User: How can a binder suit a surface that mixes greasy side chains with charged ones, which are costly to pull out of water? The target is heterocyst frequency control protein PatD from Planktothrix, and the binder is an 86-residue helical minibinder.

Target: MLSKSTSQAIDQFQNTLKQLHTTLILVPFDSTDLKQTFQQAKVTFQTQIMGINESDFDPPVESKIQSYLTETHKQMRLLEMDLKFLQASHQSATFRTRLTQIQNRLDLLLSYGEAILKDV

Starting design: MVEKLKKKLRHAARRVALAFRKFVDDIEIGLGYYNANGVDPKLKRIALEQLKEMVEEDIAFIKEEIANFERVAKELEEEIKKEEKQ

The two are predicted to dock like this:
Amino acid sequence: MLSKSTSQAIDQFQNTLKQLHTTLILVPFDSTDLKQTFQQAKVTFQTQIMGINESDFDPPVESKIQSYLTETHKQMRLLEMDLKFLQASHQSATFRTRLTQIQNRLDLLLSYGEAILKDV
Amino acid sequence: MVEKLKKKLRHAARRVALAFRKFVDDIEIGLGYYNANGVDPKLKRIALEQLKEMVEEDIAFIKEEIANFERVAKELEEEIKKEEKQ
Repeated sequence: MLSKSTSQAIDQFQNTLKQLHTTLILVPFDSTDLKQTFQQAKVTFQTQIMGINESDFDPPVESKIQSYLTETHKQMRLLEMDLKFLQASHQSATFRTRLTQIQNRLDLLLSYGEAILKDV
Repeated sequence: MVEKLKKKLRHAARRVALAFRKFVDDIEIGLGYYNANGVDPKLKRIALEQLKEMVEEDIAFIKEEIANFERVAKELEEEIKKEEKQ
């Protein structure tokens, strides 16, 4: 089972992802606002999520937490690159396609957090 | 106790392995974006700059995890010496 502090940290991170998701739905969006919203999610991940010590939990939970950390880290790196490409291609024919791909990645990230919180 | 420190050492070793996995994953991500079809020179430069940042972060993280492993190993060595003197 997740500890109260671990569940709160994951819930905090989920809220930053929801804010970012909302920002991307409202097109046109402000480039500065997008950067700030993503930076909030990135900082929350780095300070609240990456430091979770899965060894504090029993083996079934430990394994699920390690999978969550590994996959979420990977998706956060992909998301950061996608956002940099989106902003650099603001006026290009690929902008809408990149935006849709980013929205799908956010849905995936949100599903990871929902799954780990459900298994509490 | 020595057994508790052995468990800590095992976990510290797993953390080092995880740090290297993150490093490999990040290189694959950066090179994937760099080599993507239809990516112009501007986007290639962005991918390389991000790869450099990720690699720097990952190397620093690996060094931290190795240092943590070394601290735990030293704690175990010192505890074993205490028990040998008793």

Model: It has to cover nonpolar groups while leaving charges either solvated or paired. All structures and outcomes here are computed, so experiments might tell a different story. Each trial compares a binder mutation with the running best, initially the starting design.

User: In the binder's first helix, His11 rests against target Ser55. What does p.His11Asn do?

Model: It performs about the same in silico and is not kept. Asn11 stays against that loop serine and hydrogen-bonds to it, while binder Arg14 gains a salt bridge to target Glu54, without evident benefit.

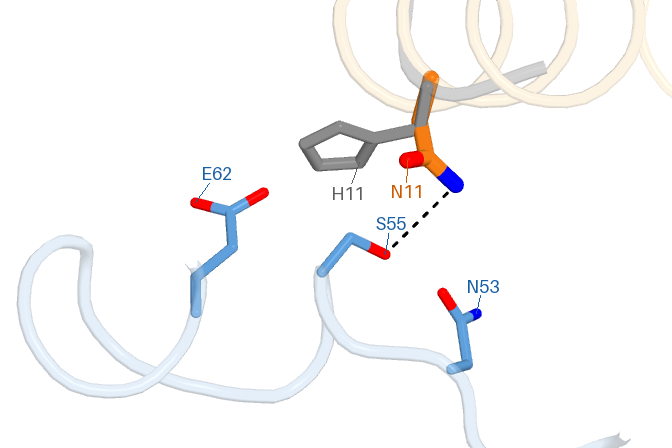
The p.His11Asn site, with the old side chain gray, the new one orange, and target Asn53, Ser55 and Glu62 blue. Only one of the repeated predictions is pictured each time, with dashes for its possible hydrogen bonds; the description keeps to bonds found in a majority of the models.

User: Binder Ile29, further along that helix, contacts target Leu78. What about p.Ile29Arg?

Model: It underperforms badly in silico. No reliable bound arrangement emerges, so I can only infer that a long, charged side chain suits this nonpolar contact poorly.

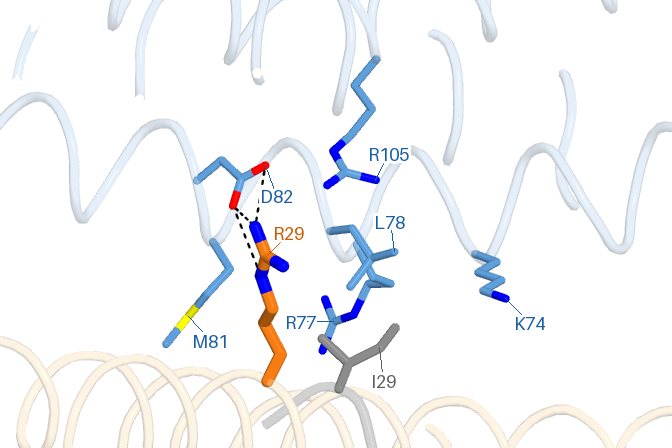
The p.Ile29Arg site, with target residues including Lys74, Arg77 and Leu78.

User: In the binder's second helix, Leu43 meets target Phe85. How does p.Leu43Val fare?

Model: This underperforms by a wide margin in silico, and the binder's placement becomes uncertain. Valine, shorter and branched nearer the backbone, may fail to reach the ring as leucine does.

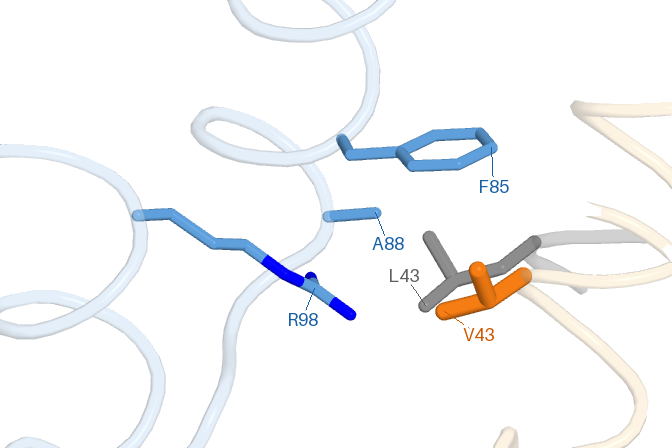
Target Phe85, Ala88 and Arg98 around p.Leu43Val.

User: Binder Ala47 also touches target Phe85. What happens with p.Ala47Tyr?

Model: In silico, the variant greatly underperforms. There is no trustworthy complex to inspect, but tyrosine probably needs more room than alanine's methyl group occupies.

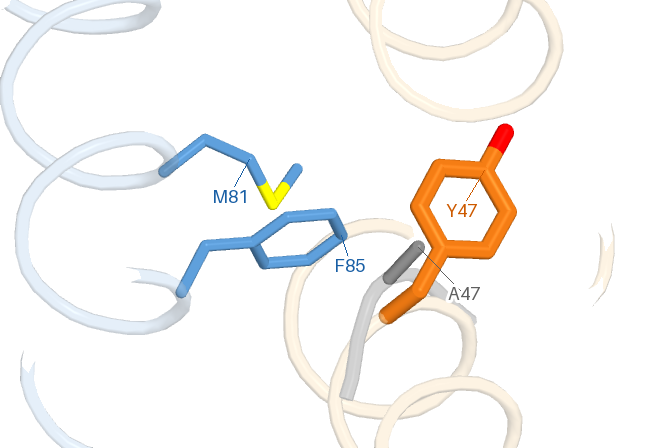
The p.Ala47Tyr variant laid onto the earlier design's pose, with target Met81 and Phe85.

User: Binder Asp26 lies against target Arg77 and forms a salt bridge with it. And p.Asp26Ser?

Model: It outperforms the starting design in silico and becomes the running best. Ser26 hydrogen-bonds to the arginine instead. Binder Asp25 and Ile29 now touch target Lys74, binder Arg21 comes near that lysine, and binder Ile46 loses target Lys84. Since binder Glu57 and Asp58 already pair with the arginine, a small neutral partner may serve better than another acid.

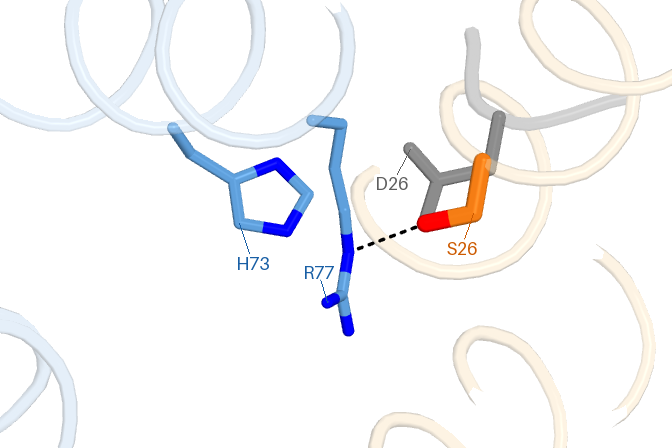
Target His73 and Arg77 around p.Asp26Ser.

User: Binder Gln50 contacts target Glu80, Met81 and Lys84, hydrogen-bonding to the glutamate. What does p.Gln50Leu change?

Model: The result is roughly a tie in silico, so glutamine stays. Leucine touches the same neighbours without the hydrogen bond, suggesting that nonpolar contact can substitute for it.

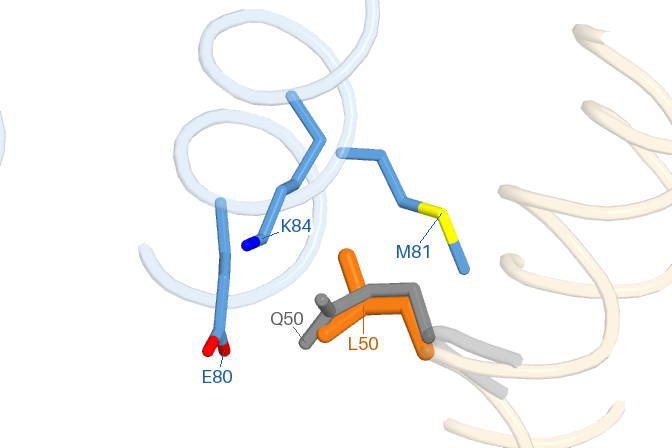
The p.Gln50Leu site beside target Glu80, Met81 and Lys84.

User: How about p.Leu43Tyr, at the leucine facing target Phe85?

Model: That underperforms the running best in silico. Tyr43 still meets the ring, and binder Lys42 gains a hydrogen bond to the backbone of target Ala88, but binder Val39 loses target Phe85. Together with the valine result, this suggests that leucine's size and shape matter.

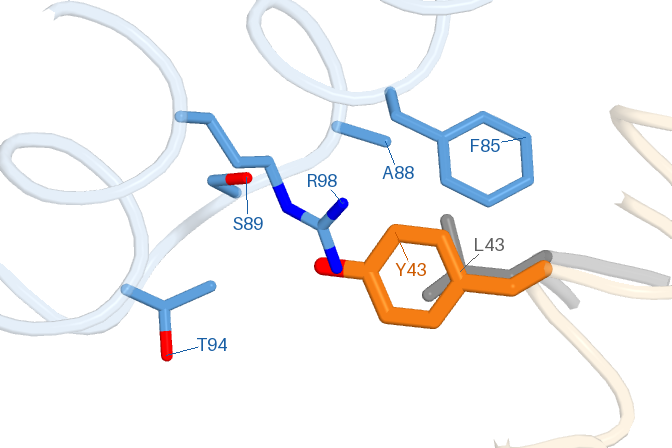
The p.Leu43Tyr site, with target residues including Phe85, Ala88 and Arg98.

User: Binder Glu57 forms salt bridges with target Lys42 and Arg77, hydrogen-bonds to target Gln46 and sits near target Glu80. What follows from p.Glu57Tyr?

Model: The mutation underperforms in silico. Tyrosine only grazes target Met50 and Arg77. Binder Ile46 regains target Lys84, but binder Asp25 and Ile29 lose target Lys74, and Ile29 also loses target Arg77. Dismantling the glutamate's polar network is the likely cost.

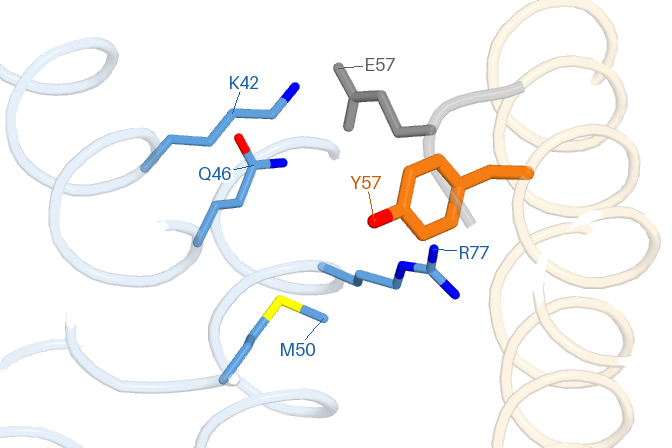
Target Lys42, Gln46, Met50 and Arg77 around p.Glu57Tyr.

User: Binder Phe61 leans on target Met50. What about p.Phe61Tyr?

Model: Little changes in silico, and phenylalanine stays. Tyrosine keeps the methionine contact, so its hydroxyl seems tolerated but unneeded.

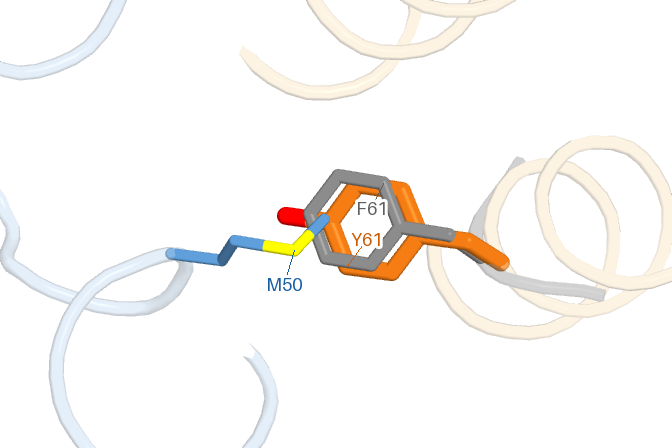
The p.Phe61Tyr site beside target Met50.

User: Binder Arg21 sits near another positive residue, target Lys74. How does p.Arg21Lys do?

Model: It roughly matches the running best in silico and is set aside. Lysine leaves the like charges close together, which may explain the similarity.

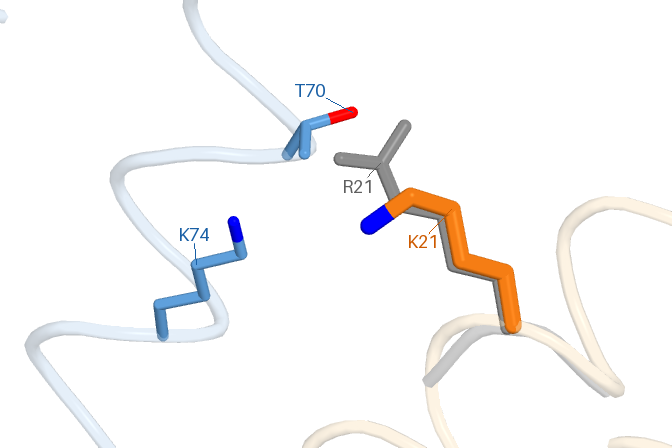
Target Thr70 and Lys74 near p.Arg21Lys.

User: Binder Asp25 touches that same target lysine. And p.Asp25Asn?

Model: The designs are about level in silico, so aspartate remains. Asn25 only brushes target Thr70, binder Asp58 gains a hydrogen bond to target His73, and binder Arg21 is no longer near target Lys74. The acid appears dispensable.

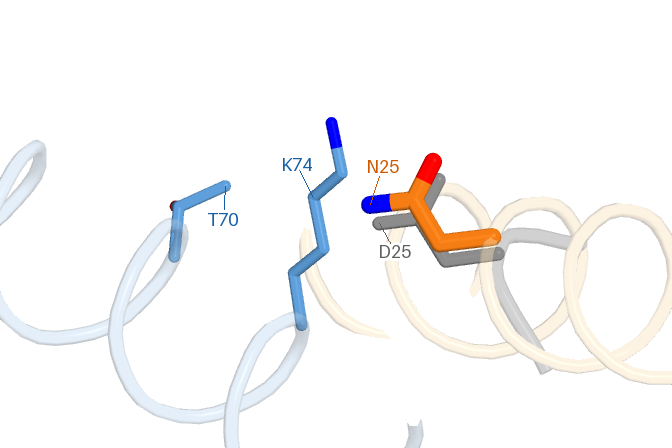
The p.Asp25Asn site with target Thr70 and Lys74.

User: Binder Ile29 now nestles against target Lys74, Arg77 and Leu78. What does p.Ile29Met do?

Model: It underperforms severely in silico, although methionine touches the same residues. Binder Gln50 gains a hydrogen bond to target Lys84, while losses include binder Arg14's salt bridge to target Glu62 and binder Asp25's contact with target Lys74. These shifts hardly explain so large a drop; isoleucine's compact, branched shape may matter.

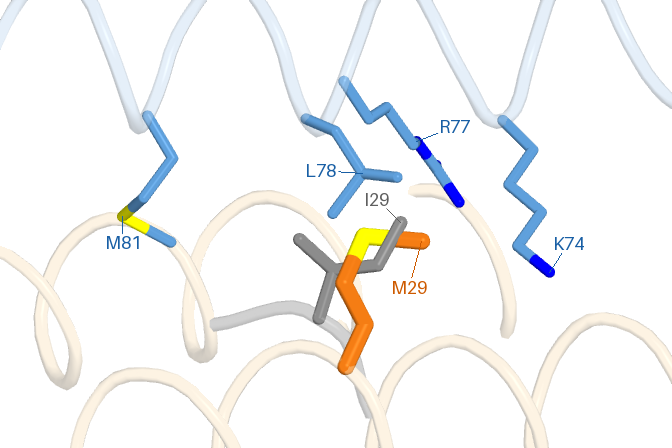
Target Lys74, Arg77, Leu78 and Met81 around p.Ile29Met.

User: And p.Ile29Glu, among those same neighbours?

Model: Here too the design greatly underperforms in silico. Glu29 forms a salt bridge with target Lys74 and touches target Leu78, but loses target Arg77. The ion pair probably cannot replace isoleucine's fit, which arginine and methionine also seem to lack.

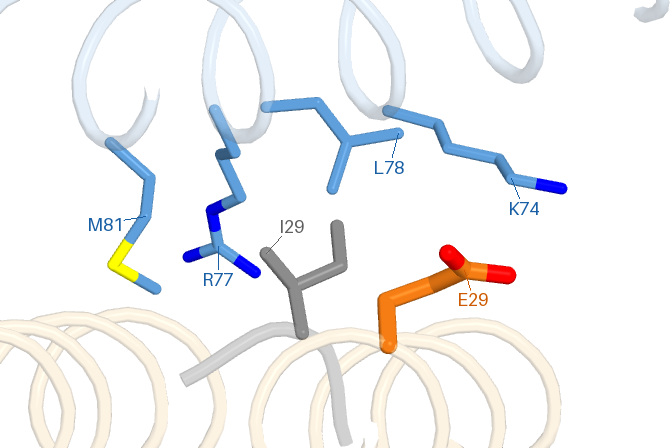
The p.Ile29Glu site with target Lys74, Arg77, Leu78 and Met81.

User: Binder Lys22 lies against target Met50 and His73. What comes of p.Lys22Glu?

Model: In silico it underperforms heavily. Glu22 touches and hydrogen-bonds to the histidine but leaves the methionine, and binder Asp25 and Ile29 lose target Lys74. Lysine's hydrocarbon stem may be the useful part, whereas a carboxylate here could be costly to shield from water.

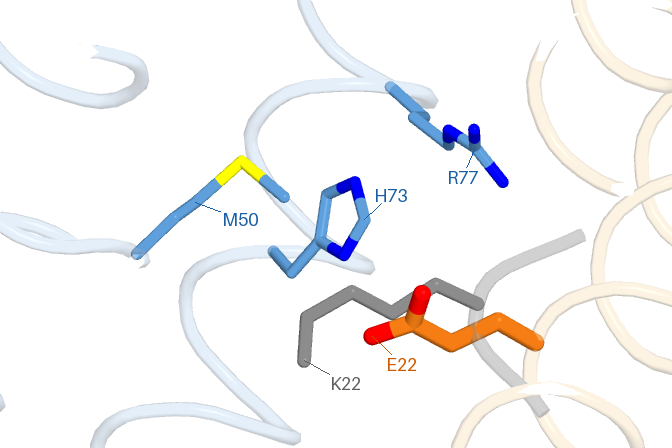
Target Met50, His73 and Arg77 around p.Lys22Glu.

User: What about p.Arg21Glu, reversing the binder's charge near target Lys74?

Model: It makes no clear difference in silico and is not adopted. Glu21 finds no lasting target partner, and binder Arg14 loses its salt bridge to target Glu62. Given the lysine result too, this position looks peripheral.

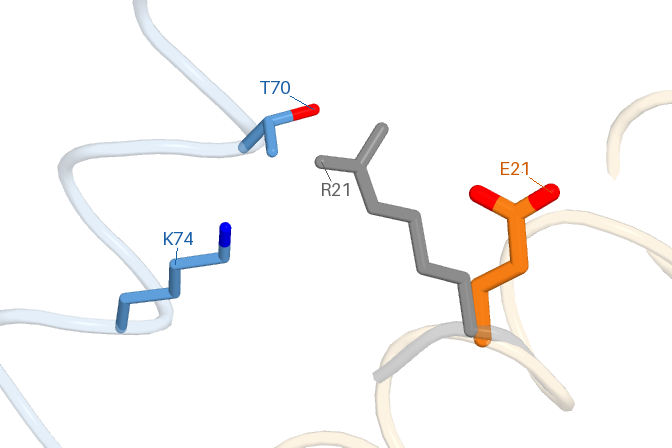
The p.Arg21Glu site with target Thr70 and Lys74.

User: In the running best, binder His11 touches and hydrogen-bonds to target Ser55. How does p.His11Arg fare?

Model: Performance in silico is essentially unchanged, so histidine stays. Arg11 touches the serine and forms a salt bridge with target Asp56, while binder Arg14 switches from target Glu62 to Glu54. Such ion pairs may be too exposed to add much.

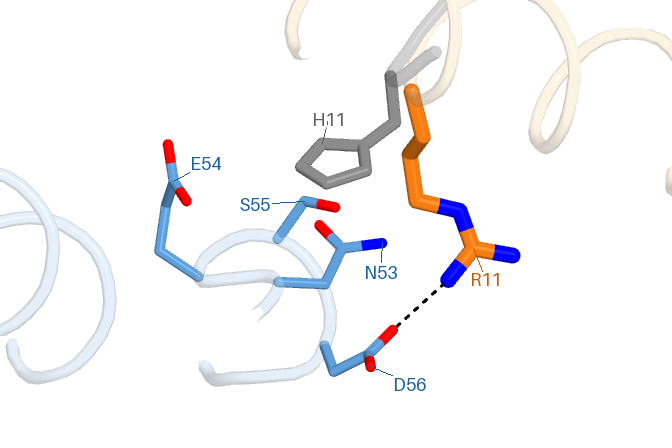
Target Asn53, Glu54, Ser55 and Asp56 around p.His11Arg.

User: And p.Lys22Leu, at the lysine contacting target Met50 and His73?

Model: This outperforms the running best in silico and replaces it. Leu22 sits against target Thr70 and His73. Binder His11 gains a hydrogen bond to target Glu62, and binder Arg15 gains one to the backbone of target Met50. Binder Ile46 regains target Lys84, while binder Asp25 and Met54 lose target Lys74 and Glu80, respectively. Alongside the glutamate result, this suggests that the position prefers uncharged hydrocarbon.

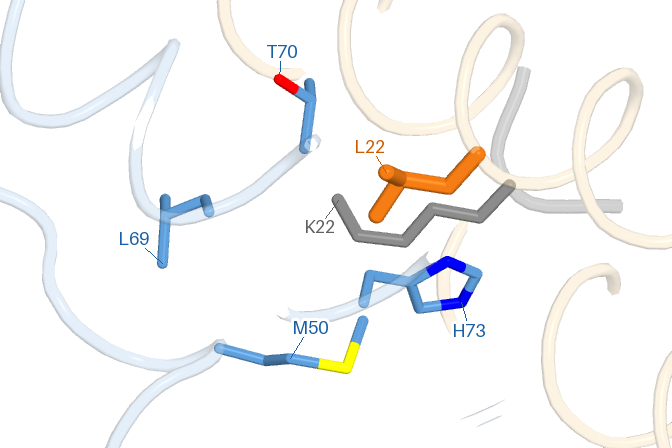
The p.Lys22Leu site with target Met50, Leu69, Thr70 and His73.

User: Which design is best overall?

Model: The one carrying p.Lys22Leu/p.Asp26Ser, which far outperforms the starting design in silico and has a confidently predicted interface.

Final design: MVEKLKKKLRHAARRVALAFRLFVDSIEIGLGYYNANGVDPKLKRIALEQLKEMVEEDIAFIKEEIANFERVAKELEEEIKKEEKQ

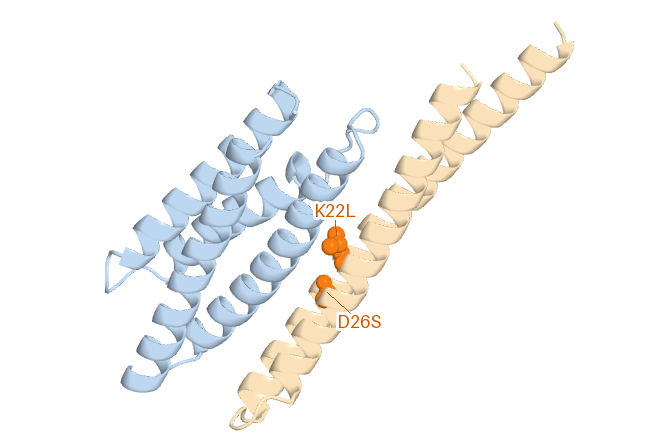
The whole final complex, with the target pale blue, the binder pale orange and the p.Lys22Leu/p.Asp26Ser side chains as orange spheres.

User: What does this target want from a binder?

Model: The predictions favor closely fitted nonpolar side chains: binder Ile29 against target Leu78 and its basic neighbours, binder Leu43 and small Ala47 against target Phe85, and binder Leu22 against target Thr70 and His73. Binder Tyr33 also spans target Leu78, Met81 and Phe85 and hydrogen-bonds to target Asp82, though no trial tests it.

Around target Arg77, they favor a small neutral hydroxyl at binder position 26 and an acid at 57, alongside the untested binder Asp58. Binder positions 11, 21, 25, 50 and 61 tolerate the substitutions tried.

On the binder, the predictions argue against reshaping Ile29 or Leu43, putting a bulky ring at 47 or 57, or placing an acid at 22. A new salt bridge or hydrogen bond does not by itself promise stronger predicted binding, especially when it costs a well-fitted nonpolar contact.